# Side-chain swaps in an antibody against the ascorbate-specific phosphotransferase enzyme IIB component

Target, from Bacillota: MANKRLTVLTVCGAGVGSSLMVKMNAEDILSKLGIKAKIINSDVTSAKGNTADILVTTMDIYKLIKDINVKQVVILDNPVSAKELEEKLIPAYEKALC

Starting antibody Fv (H: marks heavy-chain and L: light-chain residues, each numbered sequentially): VH: QVQLVQSGAEVKKPGESVKVSCKASGYTFTDDNMHWVRQAPGQGLEWMGWINPKKGYTQYNEKFKGRVTITADKSTSTAYMELSSLRSEDTAVYYCARVEDDDDYWGQGTTVTVSS VL: DIQMTQSPSSLSASVGDRVTITCKASQNVVKFLAWYQQKPGKAPKLLISSASTLQSGVPSRFSGSGSGTDFTLTISSLQPEDFATYFCQQDRRYLATFGQGTKVEIK

Modelled complex:
Amino acid sequence: MANKRLTVLTVCGAGVGSSLMVKMNAEDILSKLGIKAKIINSDVTSAKGNTADILVTTMDIYKLIKDINVKQVVILDNPVSAKELEEKLIPAYEKALC
Amino acid sequence: QVQLVQSGAEVKKPGESVKVSCKASGYTFTDDNMHWVRQAPGQGLEWMGWINPKKGYTQYNEKFKGRVTITADKSTSTAYMELSSLRSEDTAVYYCARVEDDDDYWGQGTTVTVSS
Amino acid sequence: DIQMTQSPSSLSASVGDRVTITCKASQNVVKFLAWYQQKPGKAPKLLISSASTLQSGVPSRFSGSGSGTDFTLTISSLQPEDFATYFCQQDRRYLATFGQGTKVEIK
Repeated sequence: MANKRLTVLTVCGAGVGSSLMVKMNAEDILSKLGIKAKIINSDVTSAKGNTADILVTTMDIYKLIKDINVKQVVILDNPVSAKELEEKLIPAYEKALC
Repeated sequence: QVQLVQSGAEVKKPGESVKVSCKASGYTFTDDNMHWVRQAPGQGLEWMGWINPKKGYTQYNEKFKGRVTITADKSTSTAYMELSSLRSEDTAVYYCARVEDDDDYWGQGTTVTVSS
Repeated sequence: DIQMTQSPSSLSASVGDRVTITCKASQNVVKFLAWYQQKPGKAPKLLISSASTLQSGVPSRFSGSGSGTDFTLTISSLQPEDFATYFCQQDRRYLATFGQGTKVEIK
């Protein structure tokens, strides 16, 4: 019953797979599970200015910010895939709560 | 000061429905999920479901077989739990609850009595 | 389908006693386990979240431990205000399940 609040940072530079689209999909996925996360979308240049528990990104972007201080990293092959995000984010979220 | 104030006691007959309200104050109603928990006399706690007031998403305990409906009215900061096709075993105290990271807040409870 | 079983169902204890209550999950709940206290005629109150995290305003004599399937609530020195019923509750996913409760009575 407790809120499982963590901060999720989305940083994705793919074409239609913007950081905002990933944020919207993540918010929807987590809300359906009763999870009240804080979700921040950012560009690559501002990414390290954020405090977050989980980074959701792509490999090409991650190589630019891999020294970022987070508990868990989610690498998406297809940032527009809500299915891929759901499959990867939920386990990462559970691990970050531990 | 966070408060959850529930509607008054109800007496119902089998087959009827009941709708319990939970008015929230002292926080932003859409920031947290609202849970419903019941307790039959002399029995343990039973989780019924939750609602996300911002998006309207819900999850229910399957035990209630689609008899429970949880809703929220953002304009009045009020959550509702409706239980249909009432049975005598639905006689219980019904609580709304909001659980925060540091603390929890419960309504005062609403007694629903189902008798013929 | 996760069942939570508490032991014992009731116990009698004196002020100053160390009290231990156990909770067993039918499946791995990792550390997503809470403990609630309920006094007669009152709503429950959250004591411990995430197996061991003490909630704000809860006395330090309360502690929780465990992970996976086996969990323990301990009261190091029972006080008069601690006579109540205690419930464990899992919420690993979006569903919650309470244990049947443990009633702690004055001897």

All structures and binding effects here are computed; none is measured.

## Step 1: glutamine in place of H:Asp32, arginine in place of H:Lys54

If these swaps are introduced, binding is predicted to weaken. In CDR-H1, H:Gln32 gives up a salt bridge to target Arg5 and a hydrogen bond to target Asn3. In CDR-H2, H:Arg54 loses the bridge to target Glu27 and sits near the like charge of target Lys36. The starting design stays.

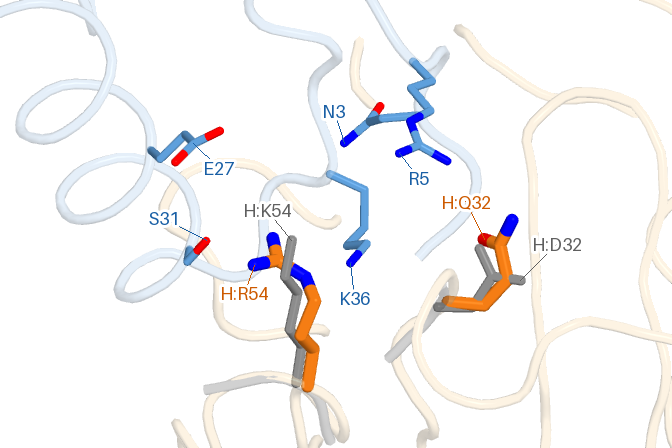
H:Gln32 and H:Arg54 with target Asn3, Arg5, Glu27 and Lys36 (old side chains gray, new orange, target blue). Only one of the repeated predictions is pictured each time, with dashes for its possible hydrogen bonds; some don't hold up in repeat predictions, and the text doesn't count them.

## Step 2: arginine in place of H:Asp32 and L:Phe32, aspartate in place of H:Asn33, glycine in place of L:Asp91

With these four swaps, the predicted verdict is severe impairment. H:Arg32 faces target Arg5 with a like charge, and H:Asp33 drops the hydrogen bond to target Gly34. L:Arg32 keeps only Leu97 of the ring's three target partners, while L:Gly91 cannot bridge to target Lys4. All are discarded.

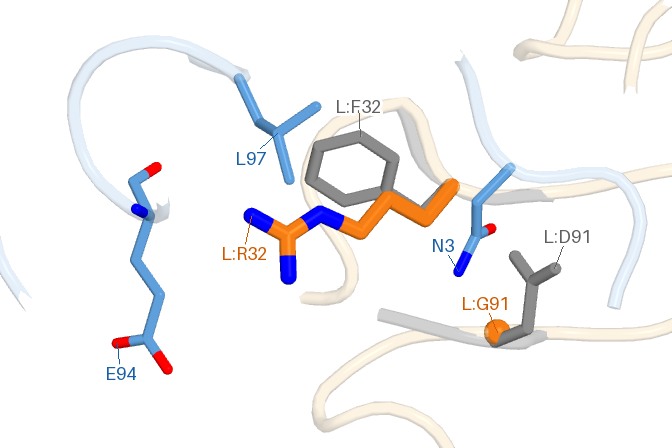
L:Arg32 and L:Gly91 with target Asn3, Glu94 and Leu97, the old binder overlaid on the new pose.

## Step 3: aspartate in place of H:Asn52

With H:Asp52, the binder is predicted to be tighter than the best design so far. The CDR-H2 asparagine only grazes target Ser31 and Lys36. Aspartate hydrogen-bonds to the first and forms a salt bridge with the second, so adding charge at nearly the same size probably explains the gain. The swap is kept.

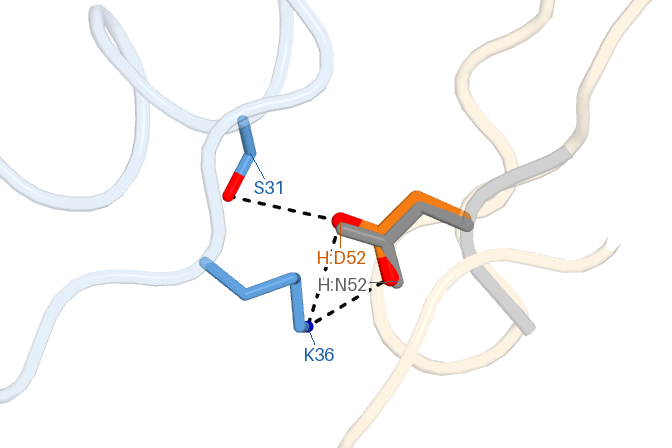
H:Asp52 with target Ser31 and Lys36.

## Step 4: leucine in place of H:Val99, glutamine in place of H:Glu100, tyrosine in place of H:Asp101, asparagine in place of L:Arg92

The predicted consequence is weakened binding. In CDR-H3, the larger H:Leu99 and H:Tyr101 make backbone hydrogen bonds to target Met1, which loses contact with H:Val37 and H:Trp47. Neutral H:Gln100 and L:Asn92 forfeit salt bridges to target Arg5 and Glu94, respectively. None is kept.

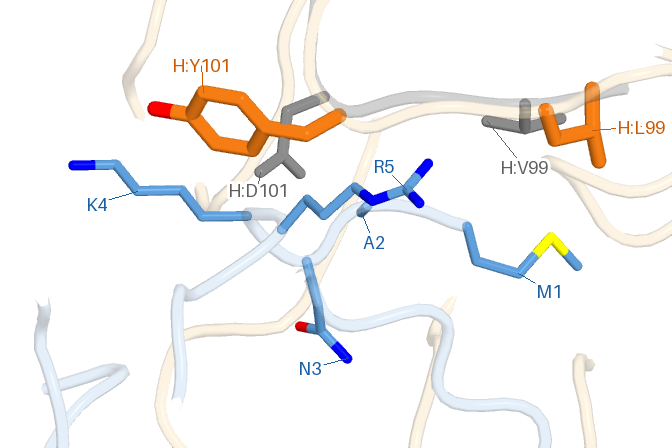
H:Tyr101 and H:Leu99 with target Met1 through Arg5.

## Step 5: glycine in place of H:Asp101, isoleucine in place of L:Arg92

If this pair is introduced, binding is expected to weaken sharply. H:Gly101 gains a backbone hydrogen bond to target Asn3, but L:Ile92 in CDR-L3 offers no charge to target Glu94. Target Met1 again loses heavy-chain contacts. Both are dropped.

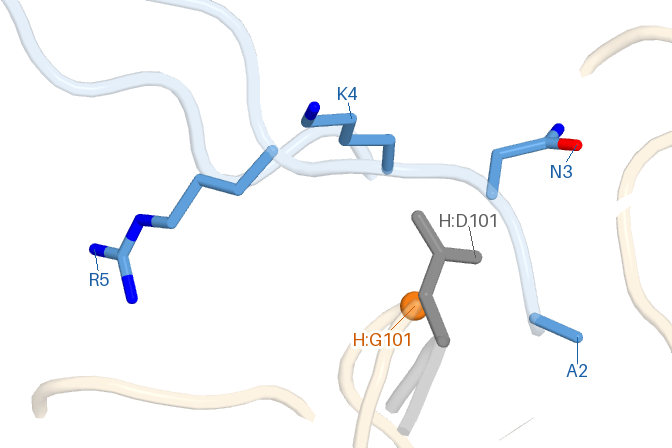
H:Gly101 with target Ala2 through Arg5.

## Step 6: asparagine in place of L:Asp91

For L:Asn91, the computed verdict is impairment. The CDR-L3 aspartate hydrogen-bonds to the backbone of target Met1 and Ala2. Asparagine instead packs against Met1 and bonds to target Asn3. Losing those backbone bonds may be the cost in this setting, and aspartate stays.

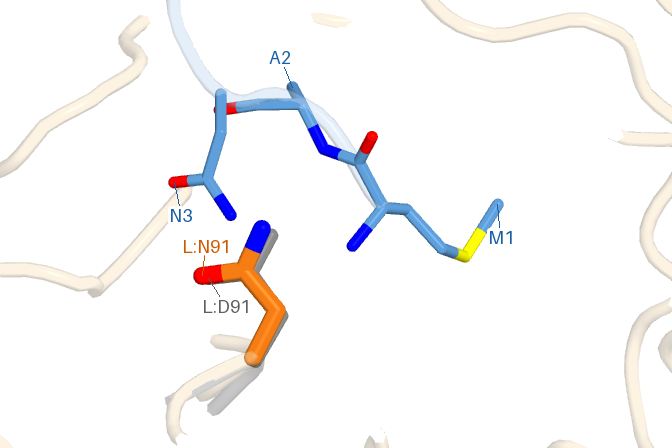
L:Asn91 with target Met1, Ala2 and Asn3.

## Step 7: isoleucine in place of L:Lys31

With L:Ile31, predicted binding is on par with the best design so far. This CDR-L1 position loses its hydrogen bond to the backbone of target Leu97 but still rests against target Cys98, suggesting the bond contributes little. The swap is not adopted here.

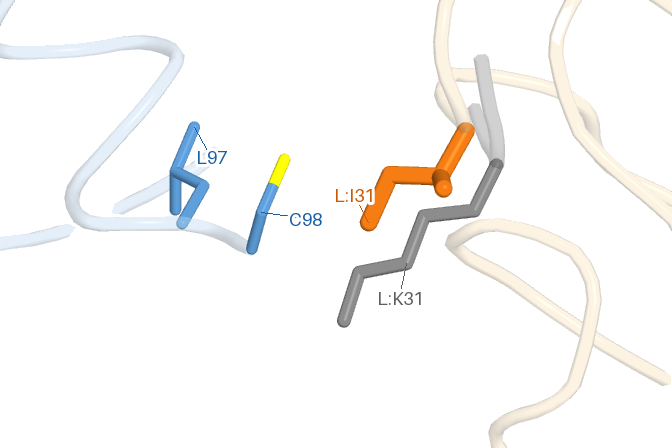
L:Ile31 with target Leu97 and Cys98.

## Step 8: valine in place of H:Asp52, glutamate in place of L:Arg92

The predicted consequence is greatly weakened binding. H:Val52 touches target Ser31 but can neither hydrogen-bond to it nor pair with target Lys36. L:Glu92 carries the same charge as target Glu94 and loses that contact. A new bridge from H:Asp32 to target Lys36 apparently cannot compensate, and both swaps are dropped.

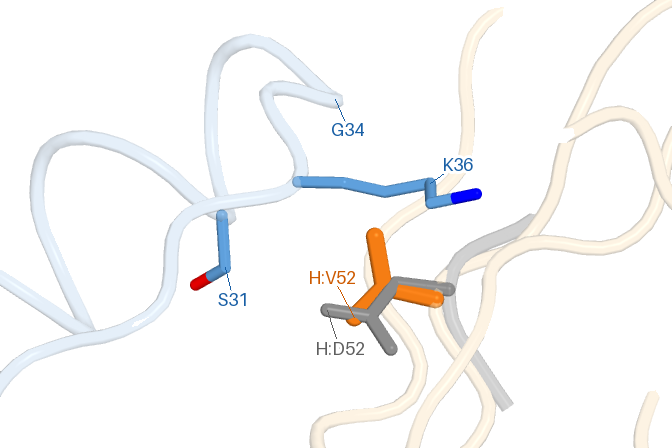
H:Val52 with target Ser31, Gly34 and Lys36.

## Step 9: tyrosine in place of H:Asp32, isoleucine in place of L:Lys31 and L:Ala96, alanine in place of L:Ser49

If these four are introduced, binding is predicted to improve. H:Tyr32 trades the salt bridge with target Arg5 for packing, which suits an aromatic ring beside arginine. In CDR-L3, L:Ile96 packs against target Met1, which alanine only brushes, although Met1 loses several heavy-chain contacts. Framework L:Ala49 grazes target Ala2, and L:Ile31 behaves as before. Better packing may explain the gain, but no single swap can be credited. All four carry forward.

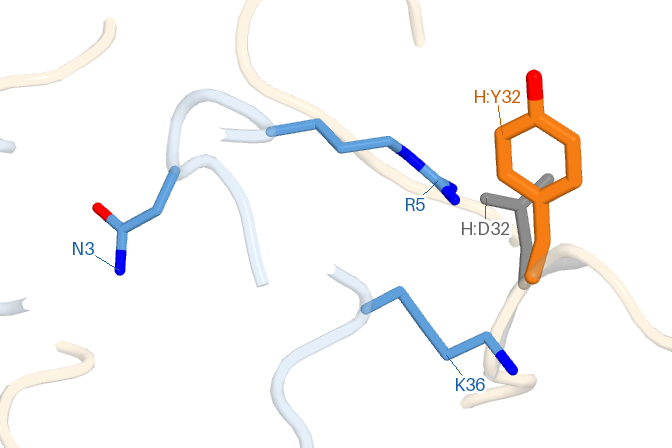
H:Tyr32 with target Asn3, Arg5 and Lys36.

## Step 10: alanine in place of L:Gln55, asparagine in place of L:Asp91

The predicted verdict for this pair is essentially no change. Position L:55, in CDR-L2, has no lasting target contact either way. L:Asn91 keeps hydrogen bonds to target Asn3 and the Met1 backbone, losing the one to Ala2. Keeping the Met1 bond may be why it is tolerated now. Neither is adopted here.

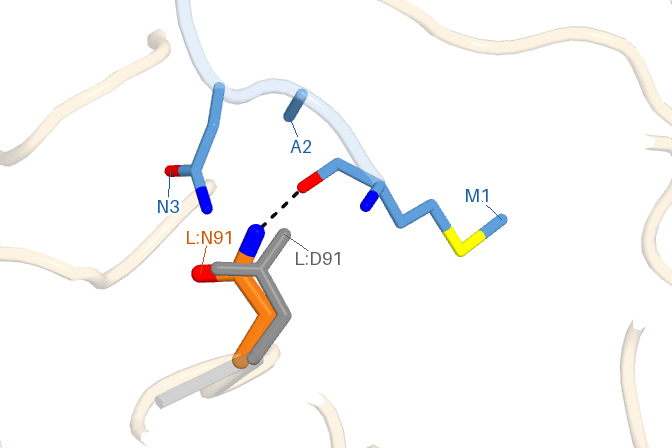
L:Asn91 with target Met1, Ala2 and Asn3.

## Step 11: aspartate in place of H:Tyr32, lysine in place of L:Arg92

With these swaps, the binder is predicted to be much looser than the best design so far. H:Asp32 regains its bridge to target Arg5 at the expense of ring packing. L:Lys92, though positive, does not hold target Glu94, perhaps because it lacks arginine's reach and forked tip. Both are discarded.

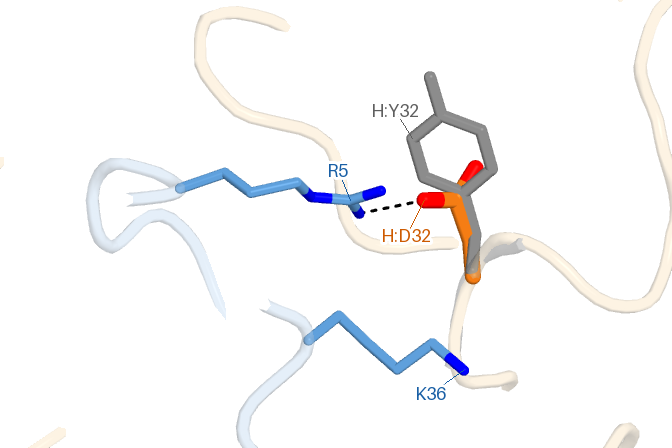
H:Asp32 with target Arg5 and Lys36.

## Step 12: glutamate in place of H:Lys54, aspartate in place of H:Glu100, histidine in place of L:Asp91, valine in place of L:Arg92

The expected consequence is weakened binding. H:Glu54 switches salt-bridge partners from target Glu27 to Lys36, while the shorter H:Asp100 loses target Arg5. L:His91 packs against target Met1 and Ala2 without the old hydrogen bonds, and L:Val92 lets go of target Glu94. None is kept.

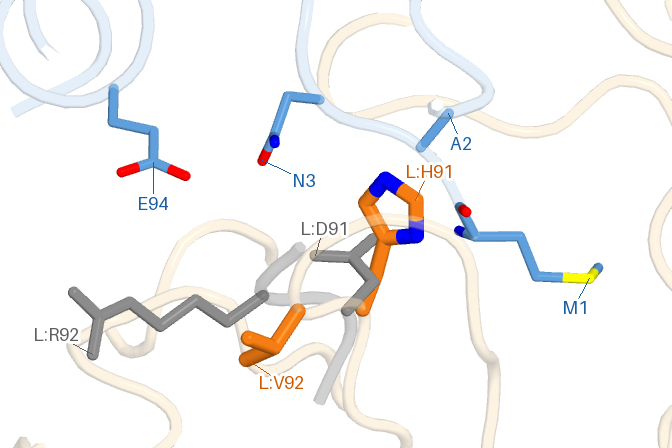
L:His91 and L:Val92 with target Met1, Ala2, Asn3 and Glu94.

## Step 13: serine in place of H:Asp52, glutamate in place of H:Lys54, phenylalanine in place of L:Ser50, methionine in place of L:Ile96

If this set is introduced, binding is predicted to weaken. H:Ser52 reduces the salt bridge with target Lys36 to a hydrogen bond, and H:Glu54 gives up target Glu27. L:Phe50 adds packing on target Ala2 and L:Met96 retains target Met1, apparently too little to offset two lost charge pairs. The set is dropped.

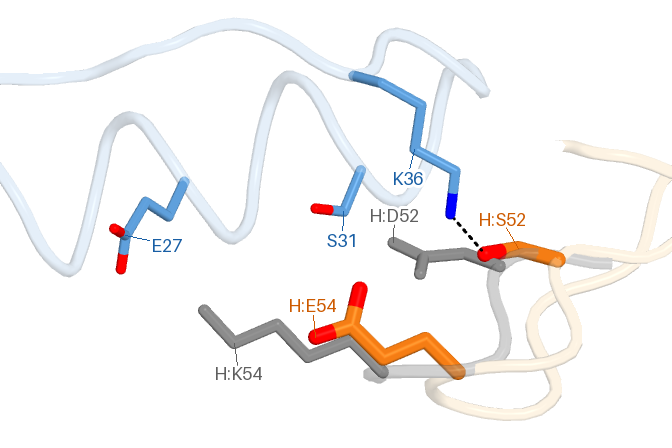
H:Ser52 and H:Glu54 with target Glu27, Ser31 and Lys36.

## Step 14: serine in place of H:Asn33, phenylalanine in place of H:Tyr57, threonine in place of L:Ile31, glycine in place of L:Phe32

The computed verdict is severe impairment. The complex cannot be modelled reliably, so the new contacts are unknown. The swaps remove the H:Tyr57 hydroxyl, the likely hydrogen-bond partner of target Asp28, and the L:Phe32 ring lying against target Glu94 and Leu97. They also shrink side chains touching target Gly34, Lys36 and Cys98. All are discarded.

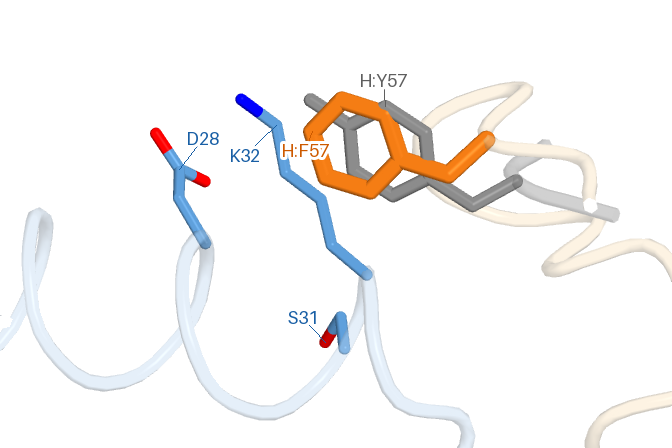
H:Phe57 with target Asp28, Ser31 and Lys32.

## Step 15: tryptophan in place of L:Gln89

With L:Trp89, predicted binding is far looser than in the best design so far. The CDR-L3 glutamine packs against target Met1, whereas tryptophan makes no lasting target contact. Met1 also loses H:His35 and H:Val99 and meets L:Phe32 instead, suggesting the bulky ring displaces it from its pocket. Glutamine stays.

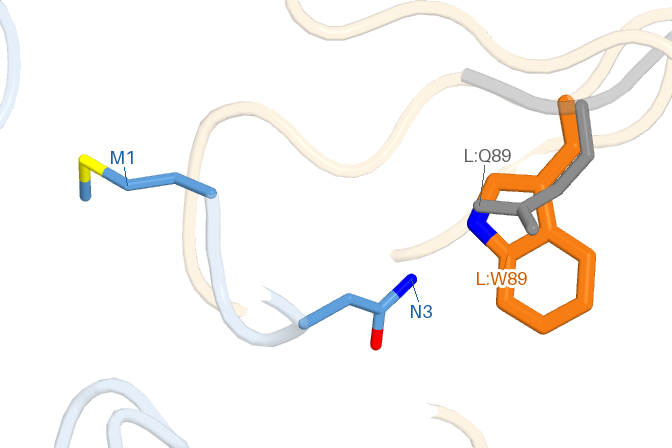
L:Trp89 with target Met1 and Asn3.

## Step 16: alanine in place of L:Gln55

The predicted consequence of L:Ala55 alone is preserved binding. Neither side chain steadily touches the target, and contacts elsewhere shift without net effect. The swap is not adopted.

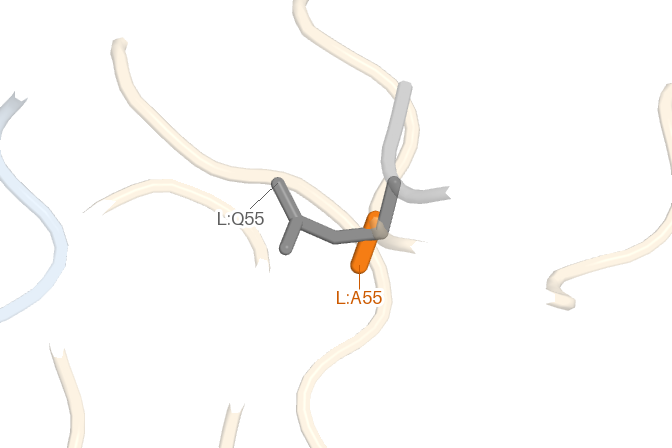
L:Ala55, with no target residue close enough to draw.

## Step 17: aspartate in place of H:Trp50, asparagine in place of L:Asp91

If this pair is introduced, binding is predicted to improve. In CDR-H2, tryptophan covers target Lys32, Leu33 and Gly34, while aspartate only skims Gly34. H:Gln59 now packs against target Leu33, and H:Val37 regains target Met1. L:Asn91 holds the backbone hydrogen bonds to both Met1 and Ala2. Removing the ring may let the interface settle differently, but the contacts do not fully explain the gain, and H:Asp50 is never tried alone. Both are kept.

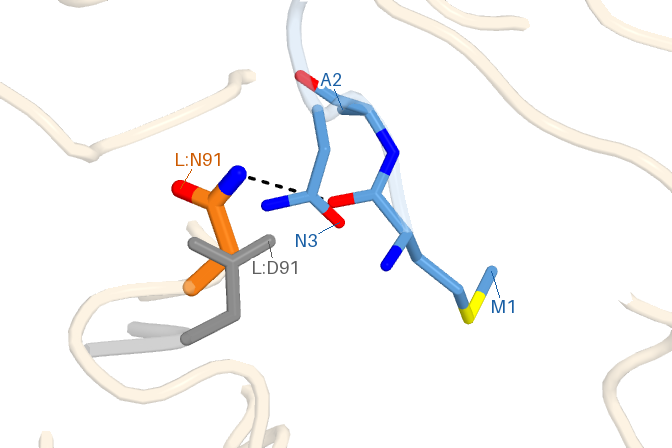
L:Asn91 with target Met1, Ala2 and Asn3.

## The resulting design

The best design overall comes from step 17. It has a confidently modelled interface and is predicted to bind far better than the start. It carries H:Tyr32, H:Asp50, H:Asp52, L:Ile31, L:Ala49, L:Asn91 and L:Ile96.

Final sequence: VH: QVQLVQSGAEVKKPGESVKVSCKASGYTFTDYNMHWVRQAPGQGLEWMGDIDPKKGYTQYNEKFKGRVTITADKSTSTAYMELSSLRSEDTAVYYCARVEDDDDYWGQGTTVTVSS VL: DIQMTQSPSSLSASVGDRVTITCKASQNVVIFLAWYQQKPGKAPKLLIASASTLQSGVPSRFSGSGSGTDFTLTISSLQPEDFATYFCQQNRRYLITFGQGTKVEIK

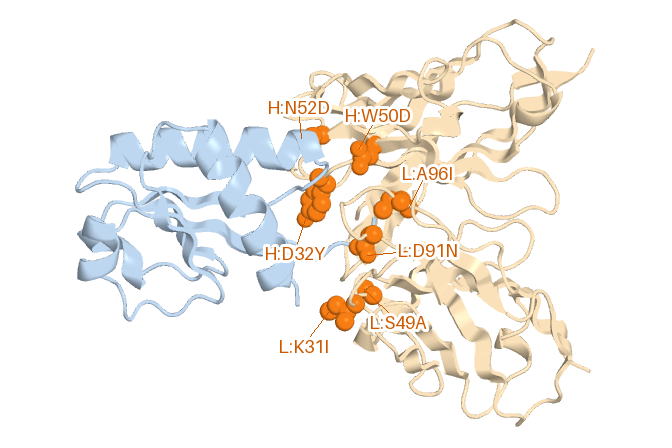
The final complex, target pale blue and binder pale orange, with changed side chains as orange spheres.

## What this target wants

The predictions favor a snug, largely hydrophobic pocket for target Met1, lined by residues including H:Val37, H:Val99, L:Gln89, L:Ile96 and L:Phe98. Tryptophan at L:89 is to be avoided. At L:91, they favor a small polar side chain that bonds to the target's N-terminal backbone, with asparagine's value depending on its surroundings.

Around that pocket, they favor matched charges: H:Asp52 for target Lys36, H:Glu100 for Arg5, H:Lys54 for Glu27 and L:Arg92 for Glu94. Only H:Asp52 is shown to help on its own. Every design replacing L:Arg92 fares worse, even with lysine, though always alongside other swaps.

The favored design also sets rings against the target: H:Tyr32 on Arg5, H:Tyr57 on Asp28, Ser31 and Lys32, and L:Phe32 on Glu94 and Leu97. The large ring at H:50 appears dispensable, and L:31 and L:55 tolerate the swaps tried alone. Designs that place positive charge beside target Arg5 or Lys36, or trim several contact residues at once, are disfavored.